Nanobody mutations against a DUF551 domain

The target is a DUF551 domain-containing protein from Methylococcaceae.

Target sequence: MIVMEGIEWLDVNESLPDDEMTVLLYHPTLNEPVWLGYFFQHFFYDVQGNQHPNGAVTHWADMPAGPKQEIDL

Starting nanobody, numbered sequentially rather than by an antibody scheme: QVQLVESGGGLVQAGGSLRLSCAASGRTFSITFMGWFRQAPGKERDIVAAINVKSGSTYYADSVKGRFTISRDNAKNTVYLQMNSLKPEDTAVYYCNALSFDSSTLLIDSSWGQGTQVTVSS

Co-folded model of the target and the binder:
Amino acid sequence: MIVMEGIEWLDVNESLPDDEMTVLLYHPTLNEPVWLGYFFQHFFYDVQGNQHPNGAVTHWADMPAGPKQEIDL
Amino acid sequence: QVQLVESGGGLVQAGGSLRLSCAASGRTFSITFMGWFRQAPGKERDIVAAINVKSGSTYYADSVKGRFTISRDNAKNTVYLQMNSLKPEDTAVYYCNALSFDSSTLLIDSSWGQGTQVTVSS
């Protein structure tokens, strides 16, 4: 029944994604601040392989997994 | 508040091609990217491809690189997935996804279509 999925931002100072895992990145100073990327050896990268400066990415999130199916019990 | 309508699925022989379409309507100004996910029976929904709606940058899962192409009609809030060299393992329900972000509230969410079946016979 649910067609929307809420997504939770995770603070990079509290947790980091596994190396090379594709995730959502929040880079607040960009004109397009939300895009796909990954973390590797102390740096965030976009999926094109461009390195983001330290401190520029503030949050990350897992990619969407799909709406949860509800069970009426 | 984003509505997504998929089309273009069907039955095709291995080696064949299909083109999927997804039209977005409603509050589309918050969409940051659109993409395609797929789910085979008994498996999780996995990303196939995504396109950044402003920059046009693309992402592809390794399993489809070189065979699938995502594109967007900038004027119509419509994305396409051209699927070439189809294999039986591409059989799945394909779902359109639109990811929305509100910079004032930091809310992020995604909207999903109802899915379109793609079946690739050997």
């Amino acid at each position: 029944m649910i067609v929307m999925e809420g997504i939770e931002w995770l603070d990079v100072n509290e947790s980091l994604p596994d190396d090379e895992m594709t995730v959502l990145l929040y880079h607040p100073t960009l004109n397009e601040p939300v895009w796909l990327g990954y973390f590797f050896q102390h740096f965030f990268y976009d999926v094109q392989g461009n390195q983001h400066p330290n401190g520029a990415v503030t949050h990350w999130a897992d990619m969407p997994a799909g709406p949860k199916q509800e069970i009426d019990l | 508040q984003v509505q997504l309508v998929e089309s273009g699925g069907g039955l095709v022989q291995a080696g064949g091609s299909l083109r999927l379409s997804c039209a977005a309507s409603g509050r589309t100004f918050s969409i940051t990217f659109m993409g395609w996910f797929r789910q085979a029976p008994g498996k999780e929904r996995d990303i196939v491809a995504a396109i950044n709606v402003k920059s046009g940058s693309t992402y592809y899962a390794d399993s489809v690189k070189g065979r699938f192409t995502i594109s967007r009609d900038n004027a119509k809030n419509t994305v396409y997935l051209q699927m070439n060299s189809l294999k039986p393992e591409d059989t799945a329900v394909y779902y359109c996804n639109a990811l929305s972000f509100d910079s004032s509230t930091l809310l992020i969410d995604s909207s999903w279509g109802q899915g379109t079946q793609v079946t690739v016979s050997s």

Nothing here is measured: all structures and effects on binding are computed predictions.

The N52K substitution, in the binder's CDR2, is predicted to enhance affinity for the target. Asn52 rests against target Trp35; lysine keeps that contact and also reaches target Glu32, to which binder Lys54 gains a backbone hydrogen bond. A few contacts elsewhere come and go, but the longer side chain and its positive charge plausibly suit this acidic neighbor. This variant becomes the incumbent, the best design so far.

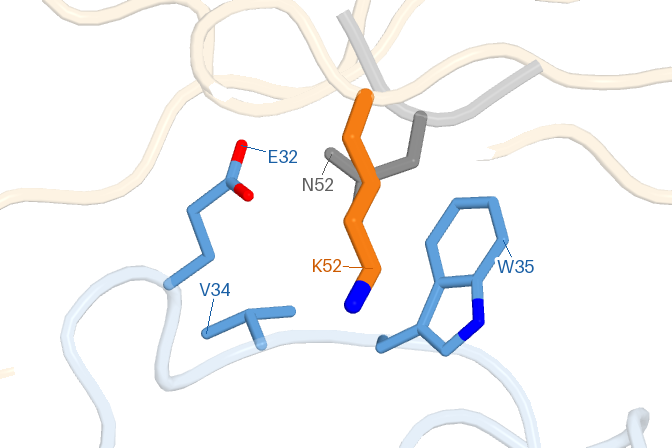
N52K beside target Glu32, Val34 and Trp35, with the old side chain in gray, the new one in orange and the target's residues in blue. Throughout, dashed lines are the polar contacts of just the one model drawn; the description keeps to bonds found in a majority of the models.

L99Q, in CDR3, is expected to make the binder much looser than the incumbent. Leu99 lies against target Leu24, while the glutamine variant cannot be placed reliably on the target. A polar amide is probably costly to bury on this nonpolar surface. Leucine stays.

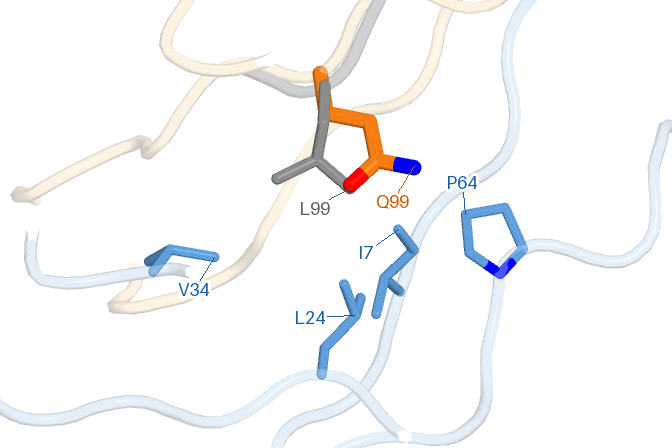
L99Q, overlaid on the earlier design's pose, with target Ile7, Leu24, Val34 and Pro64.

Taken on its own, L99F appears to disfavor binding in the prediction. The ring keeps target Leu24 and adds Ile7 and Pro64, but binder Ile47 leaves target Met63 and binder Trp112 loses a hydrogen bond to target Glu5. The extra bulk may unsettle its neighbors, and leucine is again retained.

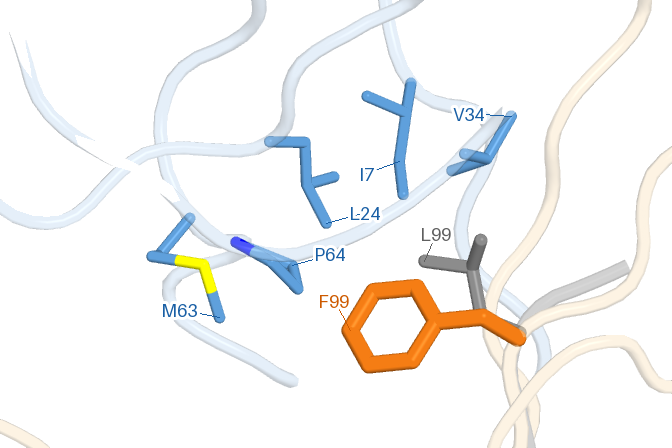
L99F with target Ile7, Leu24, Val34, Met63 and Pro64.

The predicted consequence of F101S, in CDR3, is greatly weakened binding. Phe101 nestles among target Trp9, Tyr26 and Val34, whereas serine makes no lasting contact. Binder Leu106 and Ile108 pick up contacts nearby, but these apparently cannot replace a ring in an aromatic patch. The mutation is dropped.

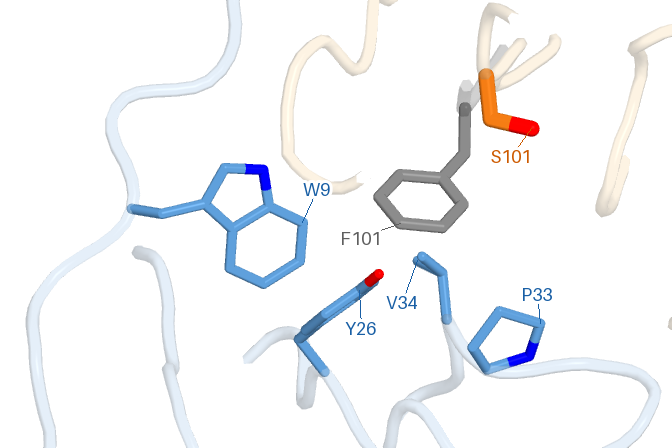
F101S with target Trp9, Tyr26, Pro33 and Val34.

After I108V and S110Q, both in CDR3, the binder is predicted to bind far more loosely. Val108 keeps isoleucine's contacts with target Ile7 and Trp9. Gln110 gains target Ile7 but loses serine's backbone hydrogen bond to target Glu5, and binder Trp112 loses its hold on target Glu5 and Pro64. This points toward the glutamine, though the pair cannot be separated. Neither is kept.

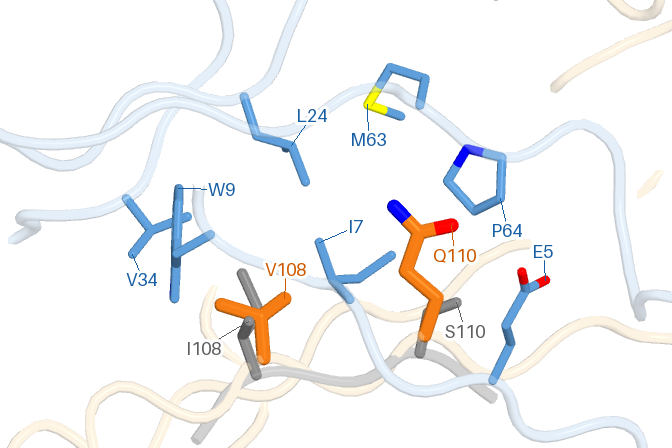
I108V and S110Q with target Glu5, Ile7, Trp9 and Pro64.

The I108L and S110V substitutions together are predicted to be roughly neutral for affinity. Both positions keep their backbone hydrogen bonds, to target Ile7 and Glu5 respectively, while Leu108 adds target Val34 and Val110 adds Ile7. Modest aliphatic side chains seem to fit without disturbing the backbone pairing. With no clear gain, the incumbent stands.

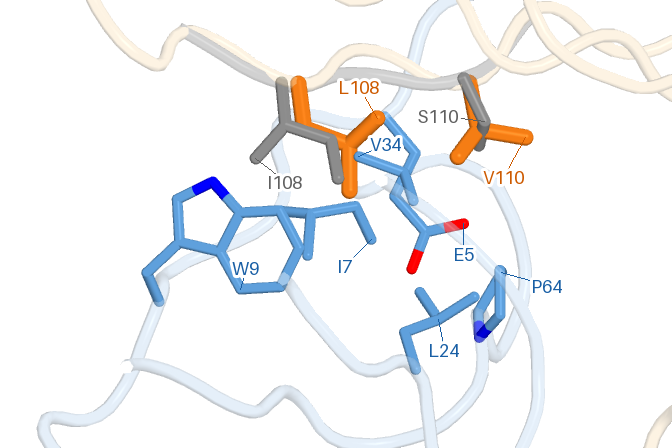
I108L and S110V with target Glu5, Ile7, Trp9, Val34 and Pro64.

F33L, in CDR1, is expected to leave the binder neither tighter nor looser. Phe33 touches target Leu24 and Trp35, and leucine keeps only Trp35. A smaller hydrophobic side chain therefore seems sufficient here, but Phe33 remains.

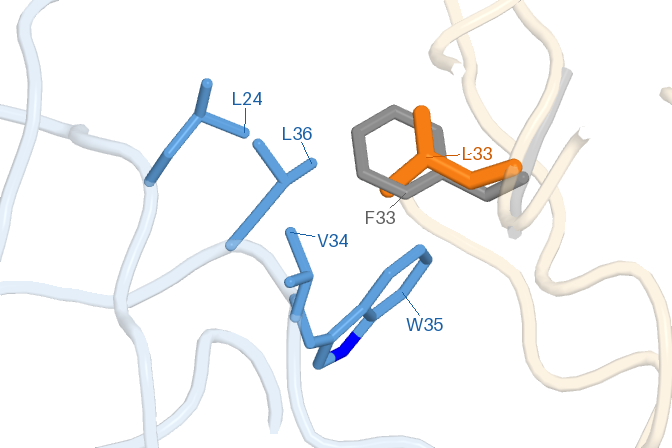
F33L with target Leu24, Val34, Trp35 and Leu36.

Taken together, K52N and the CDR3 mutation D109E appear to disfavor binding in the model. Asn52 hydrogen-bonds to target Glu32 instead of lying along it, and binder Lys54 loses its backbone bond to that residue. Glu109 only grazes target Met4, against which aspartate rested. The result agrees with the earlier preference for lysine, although either mutation may contribute. Both are discarded.

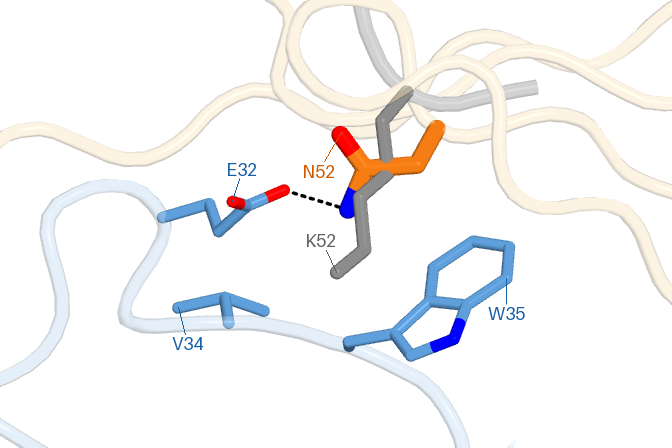
K52N with target Glu32, Val34 and Trp35.

The expected consequence of T32D, in CDR1, is sharply weakened binding. In the incumbent, Thr32 merely brushes target Glu32 and Val34, and aspartate brushes only Glu32. So small a contact change does not explain the result; repulsion between the two carboxylates is one possibility. Threonine stays.

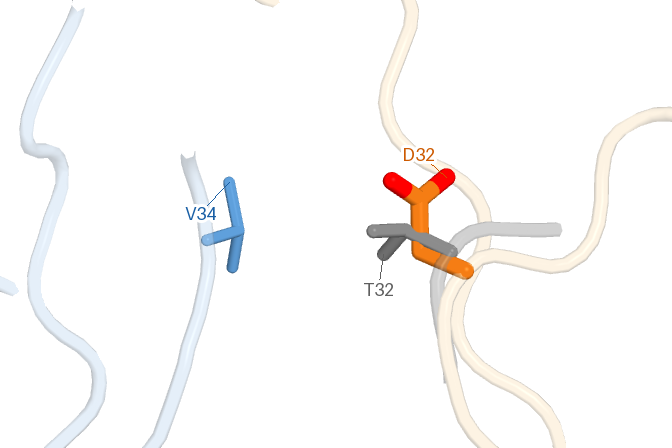
T32D beside target Val34.

After F33Y and K52L, the binder is predicted to bind much more loosely. Both original residues lean on target Trp35, and the variant has no dependable modelled position. The new hydroxyl may be hard to bury, or leucine may be a poor neighbor for target Glu32, but neither explanation is isolated. The pair is set aside.

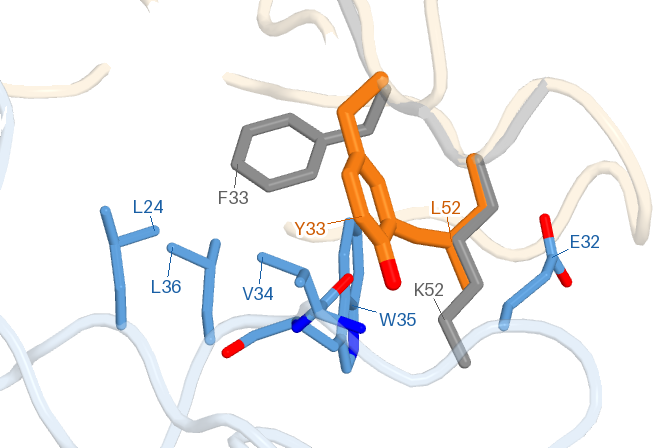
F33Y and K52L, overlaid on the earlier design's pose, with target Leu24, Glu32 and Trp35.

The K52Q and D109Y substitutions together are predicted to enhance affinity. Gln52 touches target Glu32 and Trp35 just as lysine did, so a positive charge seems unnecessary. Tyr109, like aspartate, lies against target Met4. Unchanged partners leave the gain unexplained, though a ring may suit methionine better, and removing a carboxylate may help near an acidic target. Both mutations enter the new incumbent.

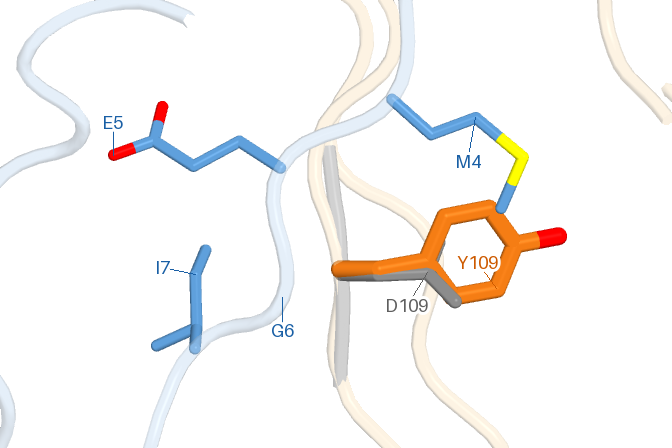
D109Y with target Met4, Glu5, Gly6 and Ile7.

L106I, in CDR3, is expected to make the binder looser than this incumbent. Isoleucine preserves leucine's backbone hydrogen bond to target Trp9 and its contact with target Tyr26, and even adds packing against Trp9. The contacts do not account for the loss; branching close to the backbone may strain the loop. Leu106 is retained.

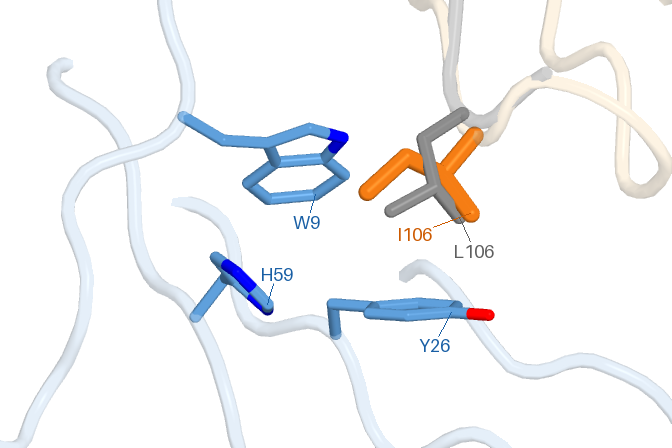
L106I with target Trp9, Tyr26 and His59.

Taken together, S55H in CDR2 and S111D in CDR3 appear to disfavor binding in the prediction. His55 keeps the backbone hydrogen bond to target Glu32 but loses the one made by the serine hydroxyl. Asp111, like serine, only skims the target's N-terminus. The lost bond or the added negative charge could be responsible, and neither mutation is kept.

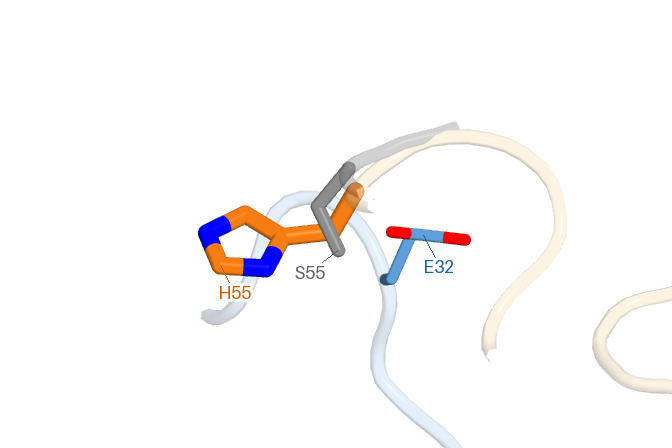
S55H beside target Glu32.

The predicted consequence of Q52F is greatly weakened binding. Glutamine spans target Glu32 and Trp35, but with phenylalanine the complex takes no trustworthy arrangement. A rigid ring is probably too bulky here and offers nothing polar to the glutamate. The incumbent is unchanged.

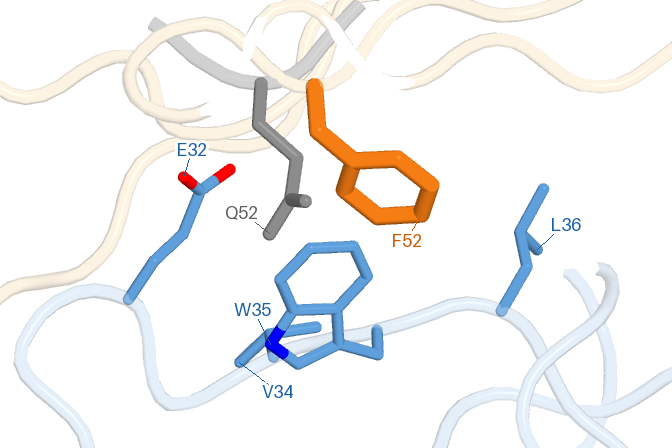
Q52F with target Glu32, Val34, Trp35 and Leu36.

After Q52N, the binder is predicted to bind more loosely. Shorter by one methylene, asparagine retains target Trp35 but no longer rests on Glu32, and binder Lys54 and Ser55 lose their backbone hydrogen bonds to that glutamate. Since the amide is the same, length appears to be what matters. Gln52 stays.

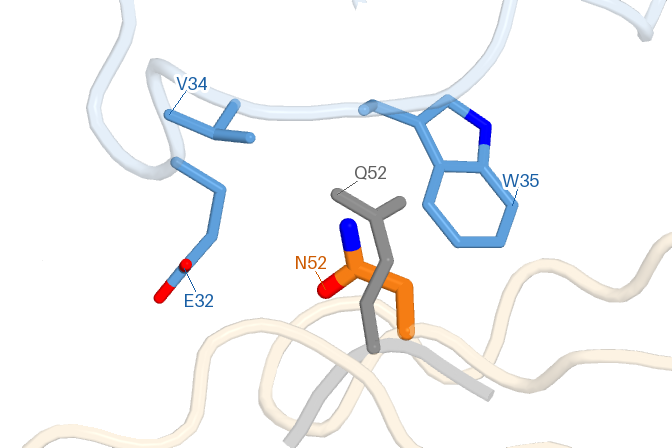
Q52N with target Glu32, Val34 and Trp35.

The I108F substitution is predicted to reduce affinity severely. The ring keeps isoleucine's contacts with target Ile7 and Trp9 and extends to Tyr26 and Val34. However, binder Phe101 loses target Trp9, and binder Leu99 loses target Leu24. The newcomer seems to crowd its neighbors out of their places, and it is not carried forward.

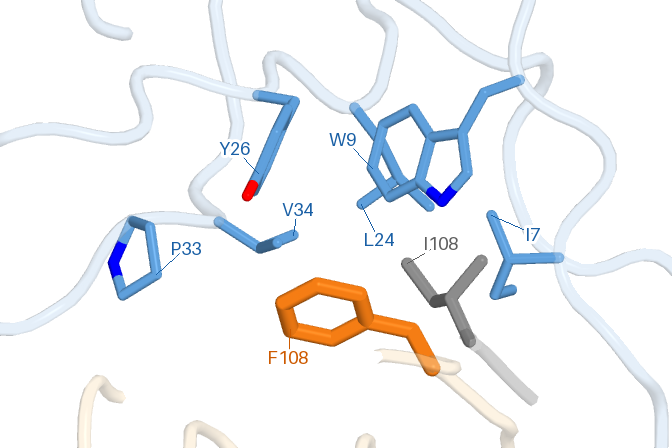
I108F with target Ile7, Trp9, Leu24, Tyr26 and Val34.

L99K with I108F is expected to make the binder far looser than the incumbent. Leu99 covers target Leu24 and Val34, and Ile108 covers Ile7 and Trp9, while the variant yields no credible docked structure. Burying a charge is presumably unfavorable, but I108F alone already fares very poorly, so lysine's share is unknown. Both are dropped.

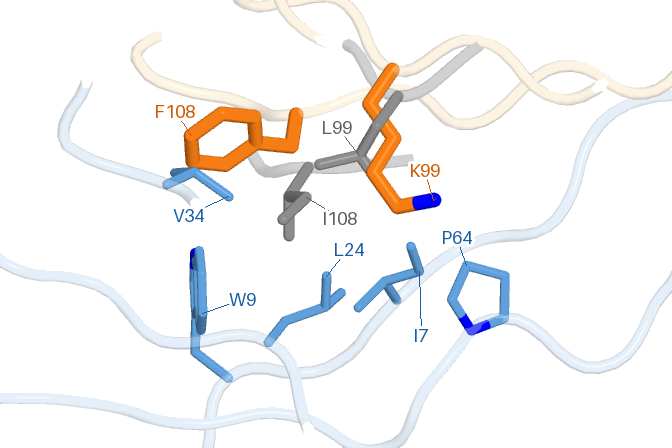
L99K and I108F, overlaid on the earlier design's pose, with target Ile7, Trp9, Leu24 and Val34.

Taken together, F101V and Y109D appear to disfavor binding strongly in the model. Valine gives up the ring's contacts with target Trp9, Tyr26 and Pro33 and scarcely reaches Val34, while Asp109 still meets target Met4. The resemblance to F101S suggests that the missing ring matters most, though the reversion at 109 may contribute. The incumbent stands.

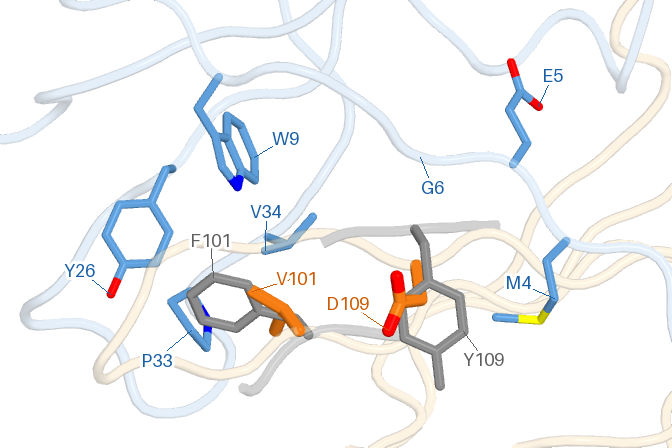
F101V and Y109D with target Met4, Trp9, Tyr26, Pro33 and Val34.

The expected consequence of S110F is greatly weakened binding. Phenylalanine keeps serine's backbone bond to target Glu5 and its contact with Pro64, and adds Ile7 and Leu24. Yet binder Phe101 loses target Trp9, and binder Arg45 loses target Ala65. As with glutamine, the side chain may be too large for this site. Serine stays.

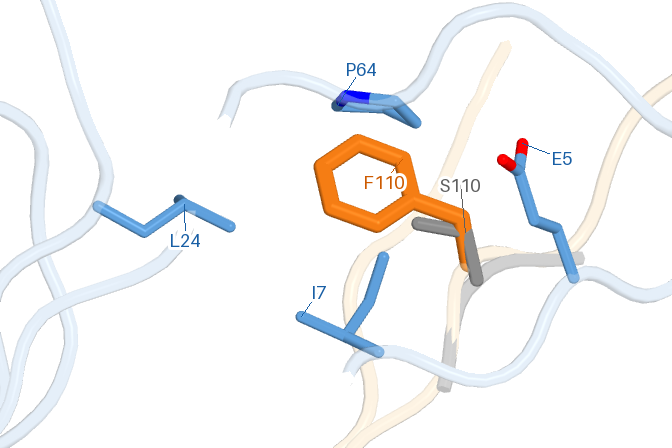
S110F with target Glu5, Ile7, Leu24 and Pro64.

The best design overall carries N52Q and D109Y relative to the start. It is predicted to bind far better than the starting nanobody, and its interface is modelled with confidence.

Final sequence: QVQLVESGGGLVQAGGSLRLSCAASGRTFSITFMGWFRQAPGKERDIVAAIQVKSGSTYYADSVKGRFTISRDNAKNTVYLQMNSLKPEDTAVYYCNALSFDSSTLLIYSSWGQGTQVTVSS

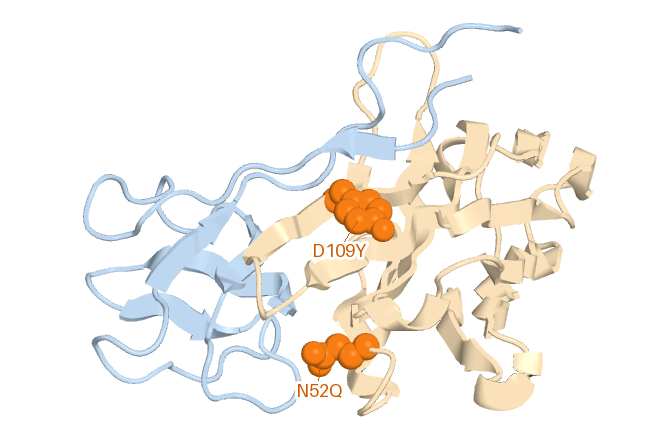
The whole final complex, with the target in pale blue, the binder in pale orange and the side chains that differ from the start as orange spheres.

The predictions favor a binder whose CDR3 and following framework pair with the target's N-terminal backbone: binder Ile108, Ser110 and Trp112 bond to target Ile7, Glu5 and Val3 respectively. Beside this pairing, they favor a large ring at binder position 101, against target Trp9, Tyr26, Pro33 and Val34, and leucine at 99 and 106. Position 108 suits a medium aliphatic residue and 110 a small one, while 33 accepts phenylalanine or leucine. Tyrosine at 109 belongs to the best design, though its own contribution is never isolated. Binder framework residues Phe37, Arg45 and Ile47, never varied, cover target Met63 through Gly66.

In CDR2, the predictions favor a long, flexible, polar side chain at 52, glutamine or lysine, spanning target Glu32 and Trp35, with Ser55 also bonding to that glutamate. They disfavor aspartate at binder position 32, glutamine at 99, asparagine at 52, small residues at 101, and phenylalanine at 52, 99, 108 or 110. On this target, extra contacts from a bigger side chain are repeatedly accompanied by losses for its neighbors, so the predictions favor matching the space available over adding bulk.